Biochemist: The target is an ArsR-type helix-turn-helix protein from Bacillota: MPKEQIIMLKAITDESRLRIIKLLEQGEQCACVLLENLHFSQPTLSHHMKVLCEAGLVNSRKEGRWVYYSLNQTKGRELARFIEELFQVTDTGDDHHACC

The starting binder is a nanobody: QVQLVESGGGMVQPGGSLRLSCAASGFTFSKGFSHWVRRAPGKGPEWVSTIGGKGDFIYYADSVKGRFTISRDNAKNTLYLQMNSLKPEDTALYYCAKGPAIPPRHLPLLKYWGQGTQVTVSS

In silico complex, binder last:
Amino acid sequence: MPKEQIIMLKAITDESRLRIIKLLEQGEQCACVLLENLHFSQPTLSHHMKVLCEAGLVNSRKEGRWVYYSLNQTKGRELARFIEELFQVTDTGDDHHACC
Amino acid sequence: QVQLVESGGGMVQPGGSLRLSCAASGFTFSKGFSHWVRRAPGKGPEWVSTIGGKGDFIYYADSVKGRFTISRDNAKNTLYLQMNSLKPEDTALYYCAKGPAIPPRHLPLLKYWGQGTQVTVSS
């Protein structure tokens, strides 16, 4: 298993981080708006955003004193494709179905 | 080049309705947040409403909640504000703006604004 895909999966298997992703589906937001909508402490939000950013699923930028977050759609599509491929059954043309 | 052009303003009596439009070029409303902001005579900018890029995540100022409806048409790349039960205090120059979701007190930091359309509510 590639380390990159494992990091991305770990980043989204958390209820709080899925709530963050759902908010960011609407577009780029400043950290202060995320805090207001999620009722997180600032250290809690900072932790979750670090996890999402290190996984490459969220981009950050600074403009003055403000931090803005947005989804990385390319990485999200790569993760979706990876998950889809995990469940594809390869047809080998072999009908030999030994039960164990 | 991003351009935002508002239209649909005019004079209306109290209790009347208007529908404002904001046409965008150089950017799409389906990409990120869009906002309506108004400026009454002698006052600073007042946030009115915000809509997210998927058409969800809709917010209204308390002063307009229940009377105004924000919406958009992605095929026409146009943002709308349906204004019902209009009051004299709704008289203002109405702007659409494009940019991230940000607290209302920081609206002047948004980069993309239209020139505005005048709404006048009087007897």

Numbering each chain sequentially rather than by an antibody scheme, how does the nanobody sit?

Structural biologist: All the structures and outcomes here are computed, not measured. In the model, the three binding loops gather around the target's Gln26 to Cys30, where a helix ends in a loop. Phe33 of CDR1 lies along Gln26 to Gln29 of that stretch. CDR2 hydrogen-bonds to target Gln26, while its Phe57 rests against target Leu23 and Gln26, and its Tyr59 hydrogen-bonds to target Asn37. In CDR3, Ala101 pairs its backbone with the target loop, and Pro100, Pro103 and His106 meet the target's Tyr68, Cys32 and Trp66, respectively. Each candidate carries replacements in the binder and is compared with the parent sequence, the best design so far.

Biochemist: How do glycine 52 to asparagine and alanine 101 to valine affect the bound state?

Structural biologist: It is predicted to be destabilised. Gly52 in CDR2 only grazes target Gln26, but Ala101 makes backbone hydrogen bonds with target Glu28 and Cys30 and fits against Gln29 and Val33. A branched valine may crowd that pairing, though the candidate has no reliable modelled position and either replacement could be responsible.

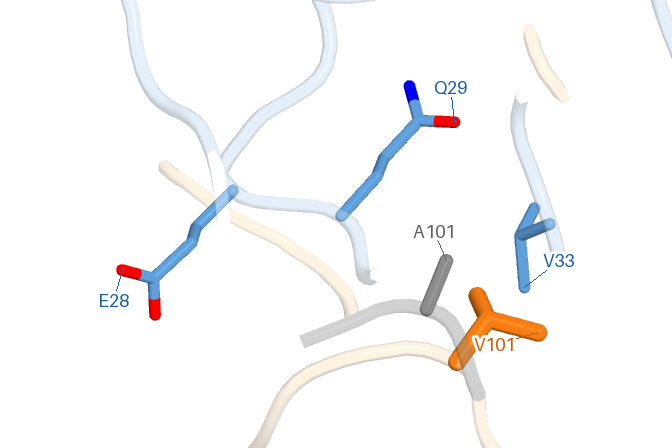
Alanine 101 to valine, overlaid on the parent's pose, with the old side chain gray, the new one orange and target Glu28, Gln29 and Val33 blue. The close-ups each come from a single predicted structure, whose polar contacts are dashed; a bond that most other predictions lack is treated as absent in the text.

Biochemist: Is histidine 106 to phenylalanine a stronger binder, a weaker binder or no change?

Structural biologist: A weaker binder, by prediction. His106 leans on Trp66 in a target strand, and with phenylalanine the complex becomes uncertain. An aromatic ring alone seems insufficient; histidine's polarity or smaller size may matter.

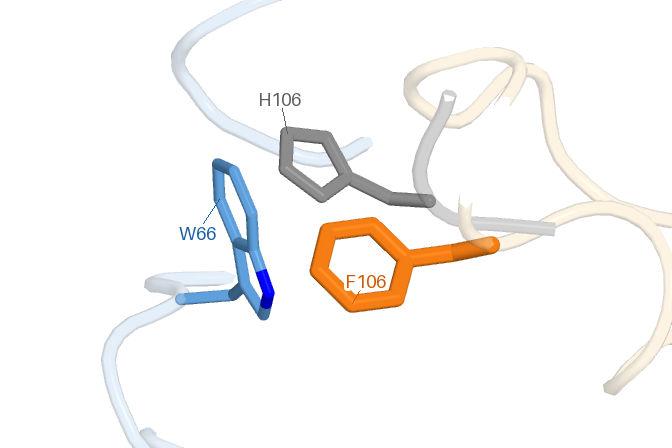
Histidine 106 to phenylalanine beside target Trp66.

Biochemist: Does histidine 106 to methionine make a weaker or stronger partner?

Structural biologist: Weaker, the prediction suggests. Methionine is flexible and hydrophobic, but no dependable arrangement emerges to replace the contact with target Trp66. With the phenylalanine result, that suggests a preference for a compact polar ring.

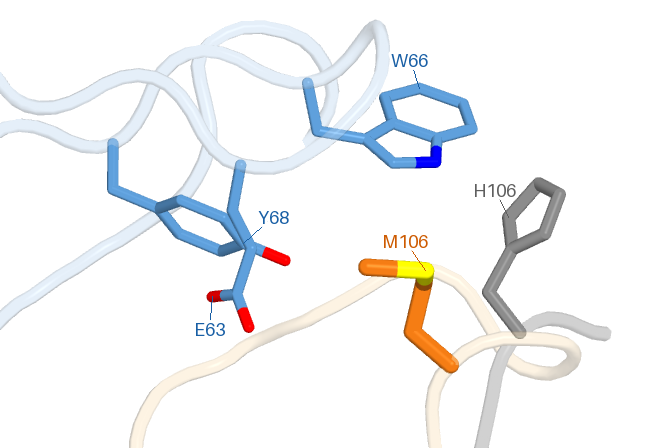
Histidine 106 to methionine with target Glu63, Trp66 and Tyr68.

Biochemist: What do alanine 101 to valine and leucine 109 to proline do to the complex?

Structural biologist: They destabilise it in the model, leaving the binder's placement unclear. Leu109 in CDR3 only brushes target Trp66, but proline restricts the backbone and could reshape the loop. Valine may again obstruct the close approach to the target's backbone.

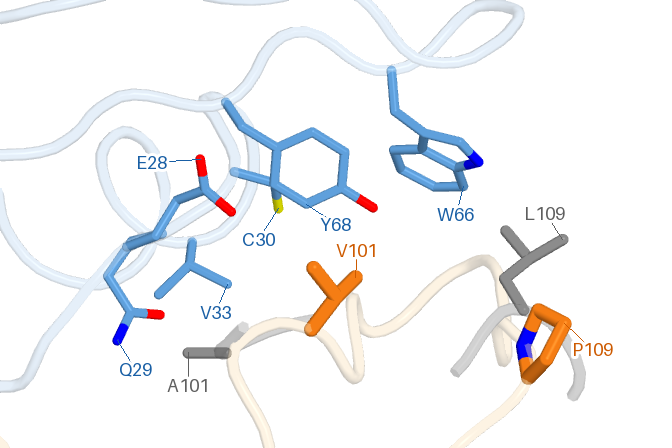
Alanine 101 to valine and leucine 109 to proline, with target Glu28 to Cys30, Val33, Trp66 and Tyr68.

Biochemist: How would you classify alanine 101 to valine with proline 108 to aspartate?

Structural biologist: As a weaker predicted binder, with no settled position. Pro108 in CDR3 has no lasting target contact, though it may stiffen the loop. All three candidates containing Val101 fall behind, which casts suspicion on valine, but none isolates it.

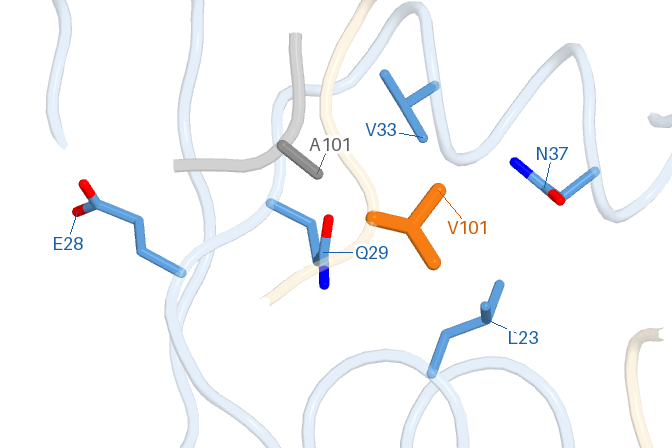
Alanine 101 to valine near target Glu28, Gln29 and Val33.

Biochemist: Is the phenylalanine 33 to leucine candidate a weaker or stronger partner?

Structural biologist: Weaker, as computed. The binder's Phe33 spreads its flat ring across target Gln26, Gly27, Glu28 and Gln29. Glycine leaves a backbone accessible to such a ring, and leucine probably covers it less well, although its own contacts cannot be assigned with confidence.

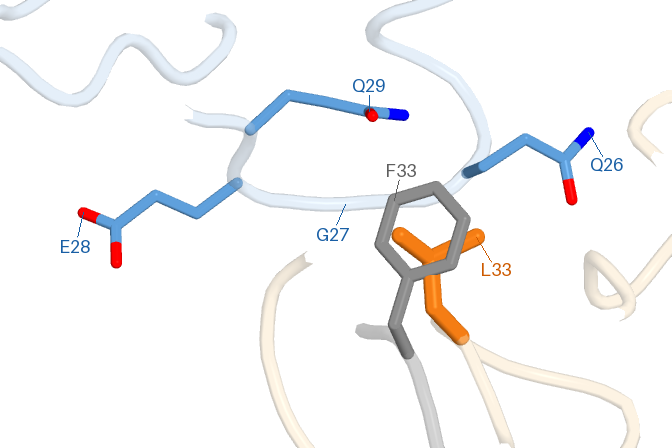
Phenylalanine 33 to leucine beside target Gln26 to Gln29.

Biochemist: How does the bound state respond to glycine 52 to lysine with phenylalanine 57 to glutamate?

Structural biologist: It is expected to be less stable, and the model finds no convincing fit. Glutamate would put a charge where Phe57 covers the target's hydrophobic Leu23, while lysine adds a long side chain near target Gln26. Either could upset CDR2.

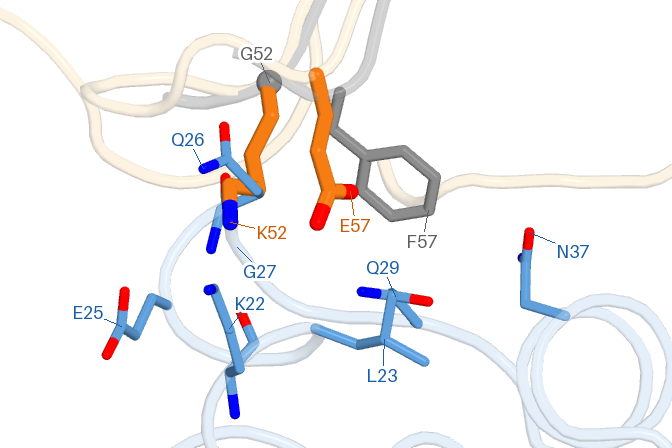
Phenylalanine 57 to glutamate and glycine 52 to lysine, overlaid on the parent's pose near target Leu23, Glu25 and Gln26.

Biochemist: Stronger, weaker or unchanged for isoleucine 102 to proline with arginine 105 to glutamate?

Structural biologist: Predicted weaker. In CDR3, Ile102 lightly contacts target Cys30, Val33 and Tyr68, and Arg105 has no consistent partner. The candidate's geometry is unresolved. Proline might distort the backbone beside the binder's Ala101, and the charge reversal might be unwelcome near the target's glutamates.

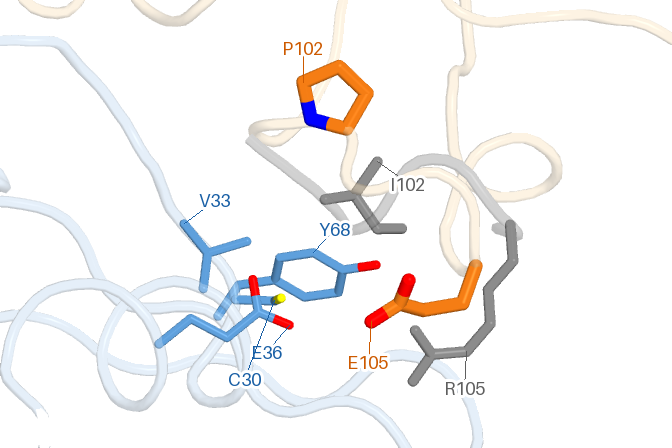
Isoleucine 102 to proline and arginine 105 to glutamate, overlaid on the parent's pose with target Cys30, Val33, Glu36 and Tyr68.

Biochemist: What kind of partner results from phenylalanine 33 to leucine plus lysine 111 to arginine?

Structural biologist: A weaker one in the prediction, with no trustworthy placement. Lys111 in CDR3 just reaches target Glu63, and arginine preserves its charge. Losing the ring over the target loop is the likelier cause, since Leu33 is unfavourable by itself.

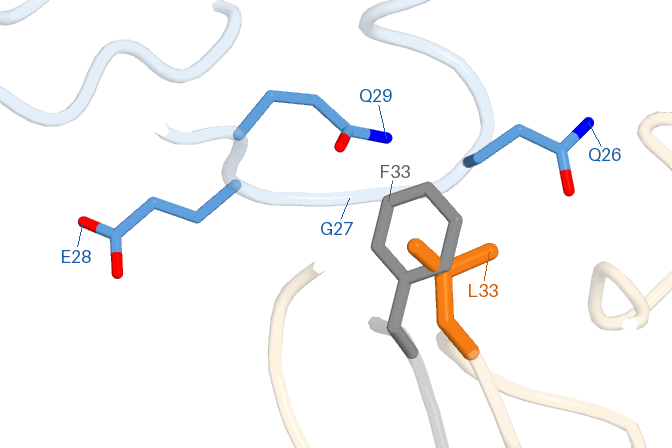
Phenylalanine 33 to leucine with target Gln26, Gly27, Glu28 and Gln29.

Biochemist: What is the impact of phenylalanine 57 to leucine and isoleucine 102 to valine?

Structural biologist: The modelled bound state is stabilised, and this becomes the parent sequence. Leu57 keeps the contacts with target Leu23 and Gln26, so a ring seems unnecessary there. Val102 settles against target Tyr68, which isoleucine only skims. Smaller hydrophobic side chains may seat better, but the two contributions cannot be separated.

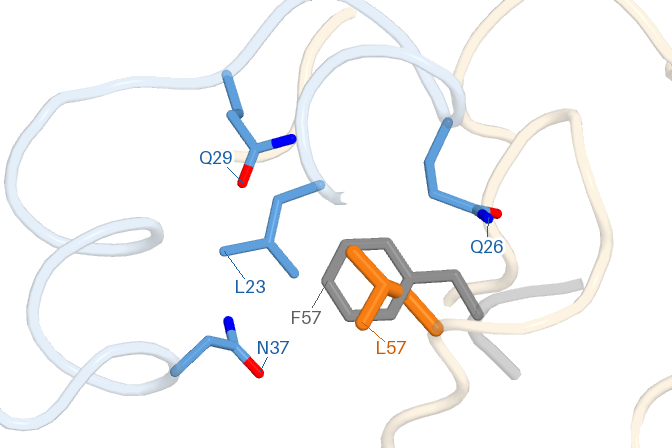
Phenylalanine 57 to leucine near target Leu23, Gln26, Gln29 and Asn37.

Biochemist: Where does phenylalanine 33 to tyrosine with leucine 57 to isoleucine fall?

Structural biologist: Among the weaker predicted binders. Tyr33 still covers target Gln26 to Glu28 and now hydrogen-bonds to Gln29, while Ile57 retains target Leu23 and Gln26. These contacts don't explain the decline. Burying a hydroxyl or moving a branch point may carry a cost that the new hydrogen bond doesn't repay.

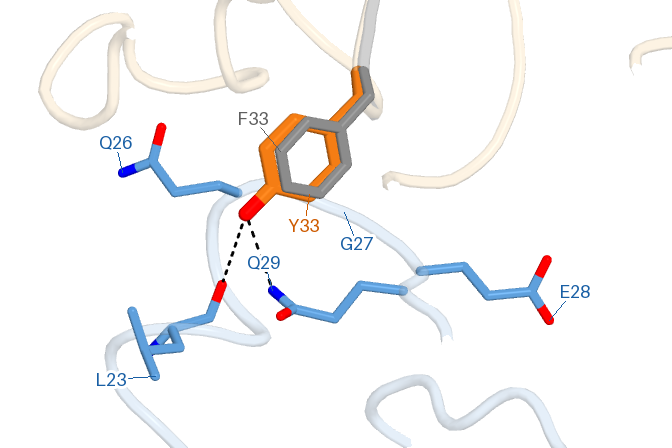
Phenylalanine 33 to tyrosine with target Leu23 and Gln26 to Gln29.

Biochemist: Do phenylalanine 33 to leucine and proline 103 to glycine give a weaker or stronger partner?

Structural biologist: Far weaker, according to the model, which cannot place it reliably. In the parent sequence, Pro103 nestles against target Cys30 and Cys32. Glycine removes that surface and frees the CDR3 backbone, plausibly compounding the loss of the Phe33 ring.

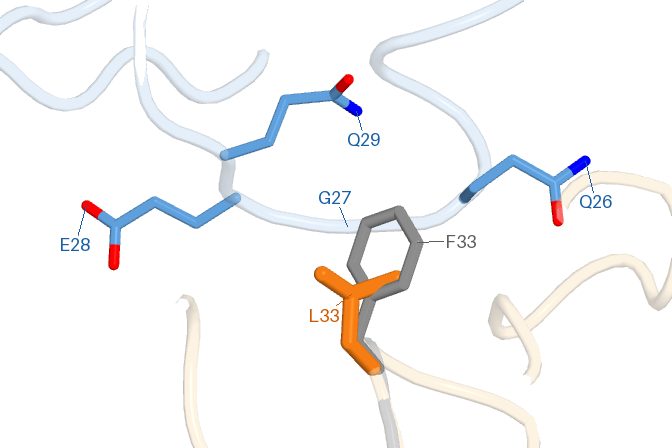
Phenylalanine 33 to leucine, overlaid on the parent's pose beside target Gln26 to Gln29.

Biochemist: How would you characterise the effect of glycine 52 to lysine with proline 103 to leucine?

Structural biologist: The computed complex is greatly destabilised and loses its defined arrangement. Leucine is hydrophobic but lacks the ring that may hold CDR3 against the target's cysteines. Lys52 could also crowd target Gln26, so the blame is uncertain.

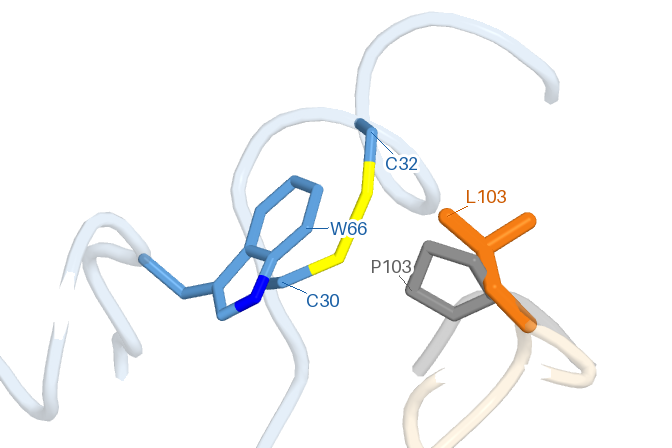
Proline 103 to leucine, overlaid on the parent's pose with target Cys30, Cys32 and Trp66.

Biochemist: Which bin takes serine 34 to methionine: stronger, weaker or no change?

Structural biologist: Stronger, by prediction, so Met34 joins the parent sequence. Neither residue at this CDR1 position holds a contact with the target. Elsewhere, binder Lys31 gains a hydrogen bond to target Gln73, and binder Lys54 a salt bridge with target Glu25. This position usually faces a nanobody's core, so methionine may act by supporting the loops from beneath.

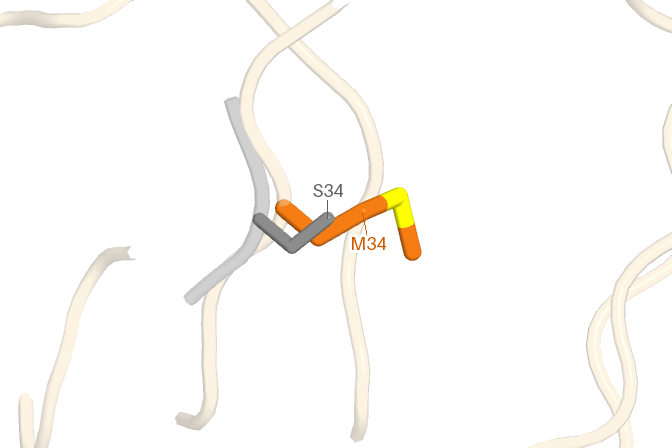
Serine 34 to methionine, with no target residue close enough to draw.

Biochemist: Is the partner weaker or stronger with glycine 32 to valine and proline 100 to asparagine?

Structural biologist: Much weaker, the computation indicates. Binder Gly32 in CDR1 is at the fringe of target Gln26 and Gly27, whereas Pro100 sits against target Glu28 and Tyr68. No credible fit remains. Proline rings suit aromatic faces, so a flexible, polar asparagine may sacrifice both packing and loop shape, though valine could contribute.

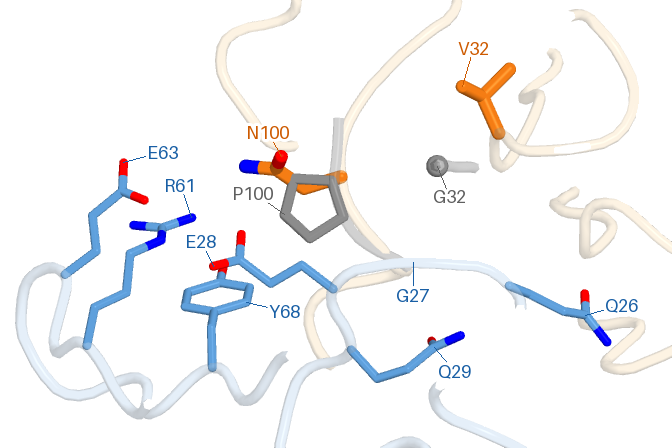
Proline 100 to asparagine and glycine 32 to valine near target Gln26 to Gln29 and Tyr68.

Biochemist: What happens to the bound state with glycine 32 to histidine and leucine 57 to methionine?

Structural biologist: It is predicted to be stabilised, and both replacements are kept. His32, like glycine, only grazes target Gln26 and Gly27, and Met57, like leucine, lies against target Leu23 and Gln26. The salt bridge from binder Lys54 to target Glu25 disappears, so the contacts offer no clear explanation. Flexible methionine may follow the helix surface better, but neither replacement is isolated.

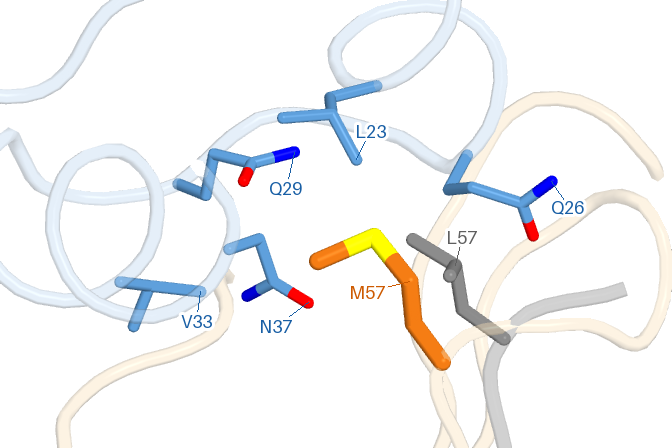
Leucine 57 to methionine near target Leu23, Gln26, Gln29, Val33 and Asn37.

Biochemist: Which design is best overall?

Structural biologist: That candidate, whose predicted interface is confident and ranks far above the starting one. It combines glycine 32 to histidine, serine 34 to methionine, phenylalanine 57 to methionine and isoleucine 102 to valine: QVQLVESGGGMVQPGGSLRLSCAASGFTFSKHFMHWVRRAPGKGPEWVSTIGGKGDMIYYADSVKGRFTISRDNAKNTLYLQMNSLKPEDTALYYCAKGPAVPPRHLPLLKYWGQGTQVTVSS

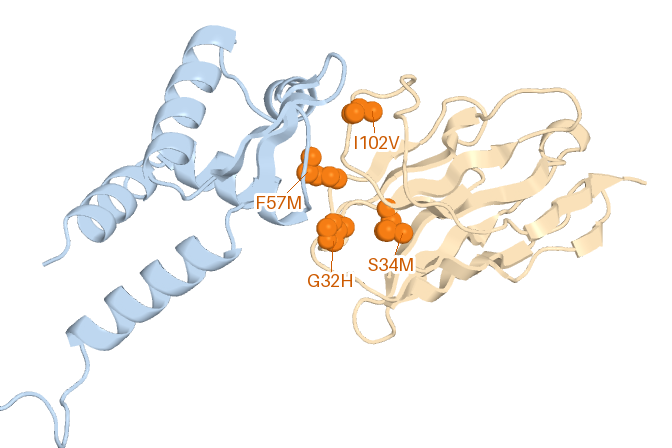
The whole final complex, with the target pale blue, the binder pale orange and side chains that differ from the start as orange spheres.

Biochemist: What does this target want from a binder?

Structural biologist: The predictions favour a close fit to its backbone from Gln26 to Cys30. Binder Gly53, Lys54 and Asp56 hydrogen-bond to target Gln26, Ala101 pairs with target Glu28 and Cys30, and Tyr59 reaches target Asn37 nearby. Around these, they favour phenylalanine at binder position 33, histidine at 106 against target Trp66, and a hydrophobic methionine or leucine at 57 over target Leu23. The best design also has compact Pro100 and Val102 on target Tyr68, Pro103 on the target's cysteines and Trp66, and Met34, which appears to help indirectly.

In the binder, the predictions argue against leucine at 33 and phenylalanine or methionine at 106. Less certainly, because those replacements come in pairs, they discourage enlarging Gly52 or Ala101, putting a negative charge at 57, and removing or adding prolines in CDR3.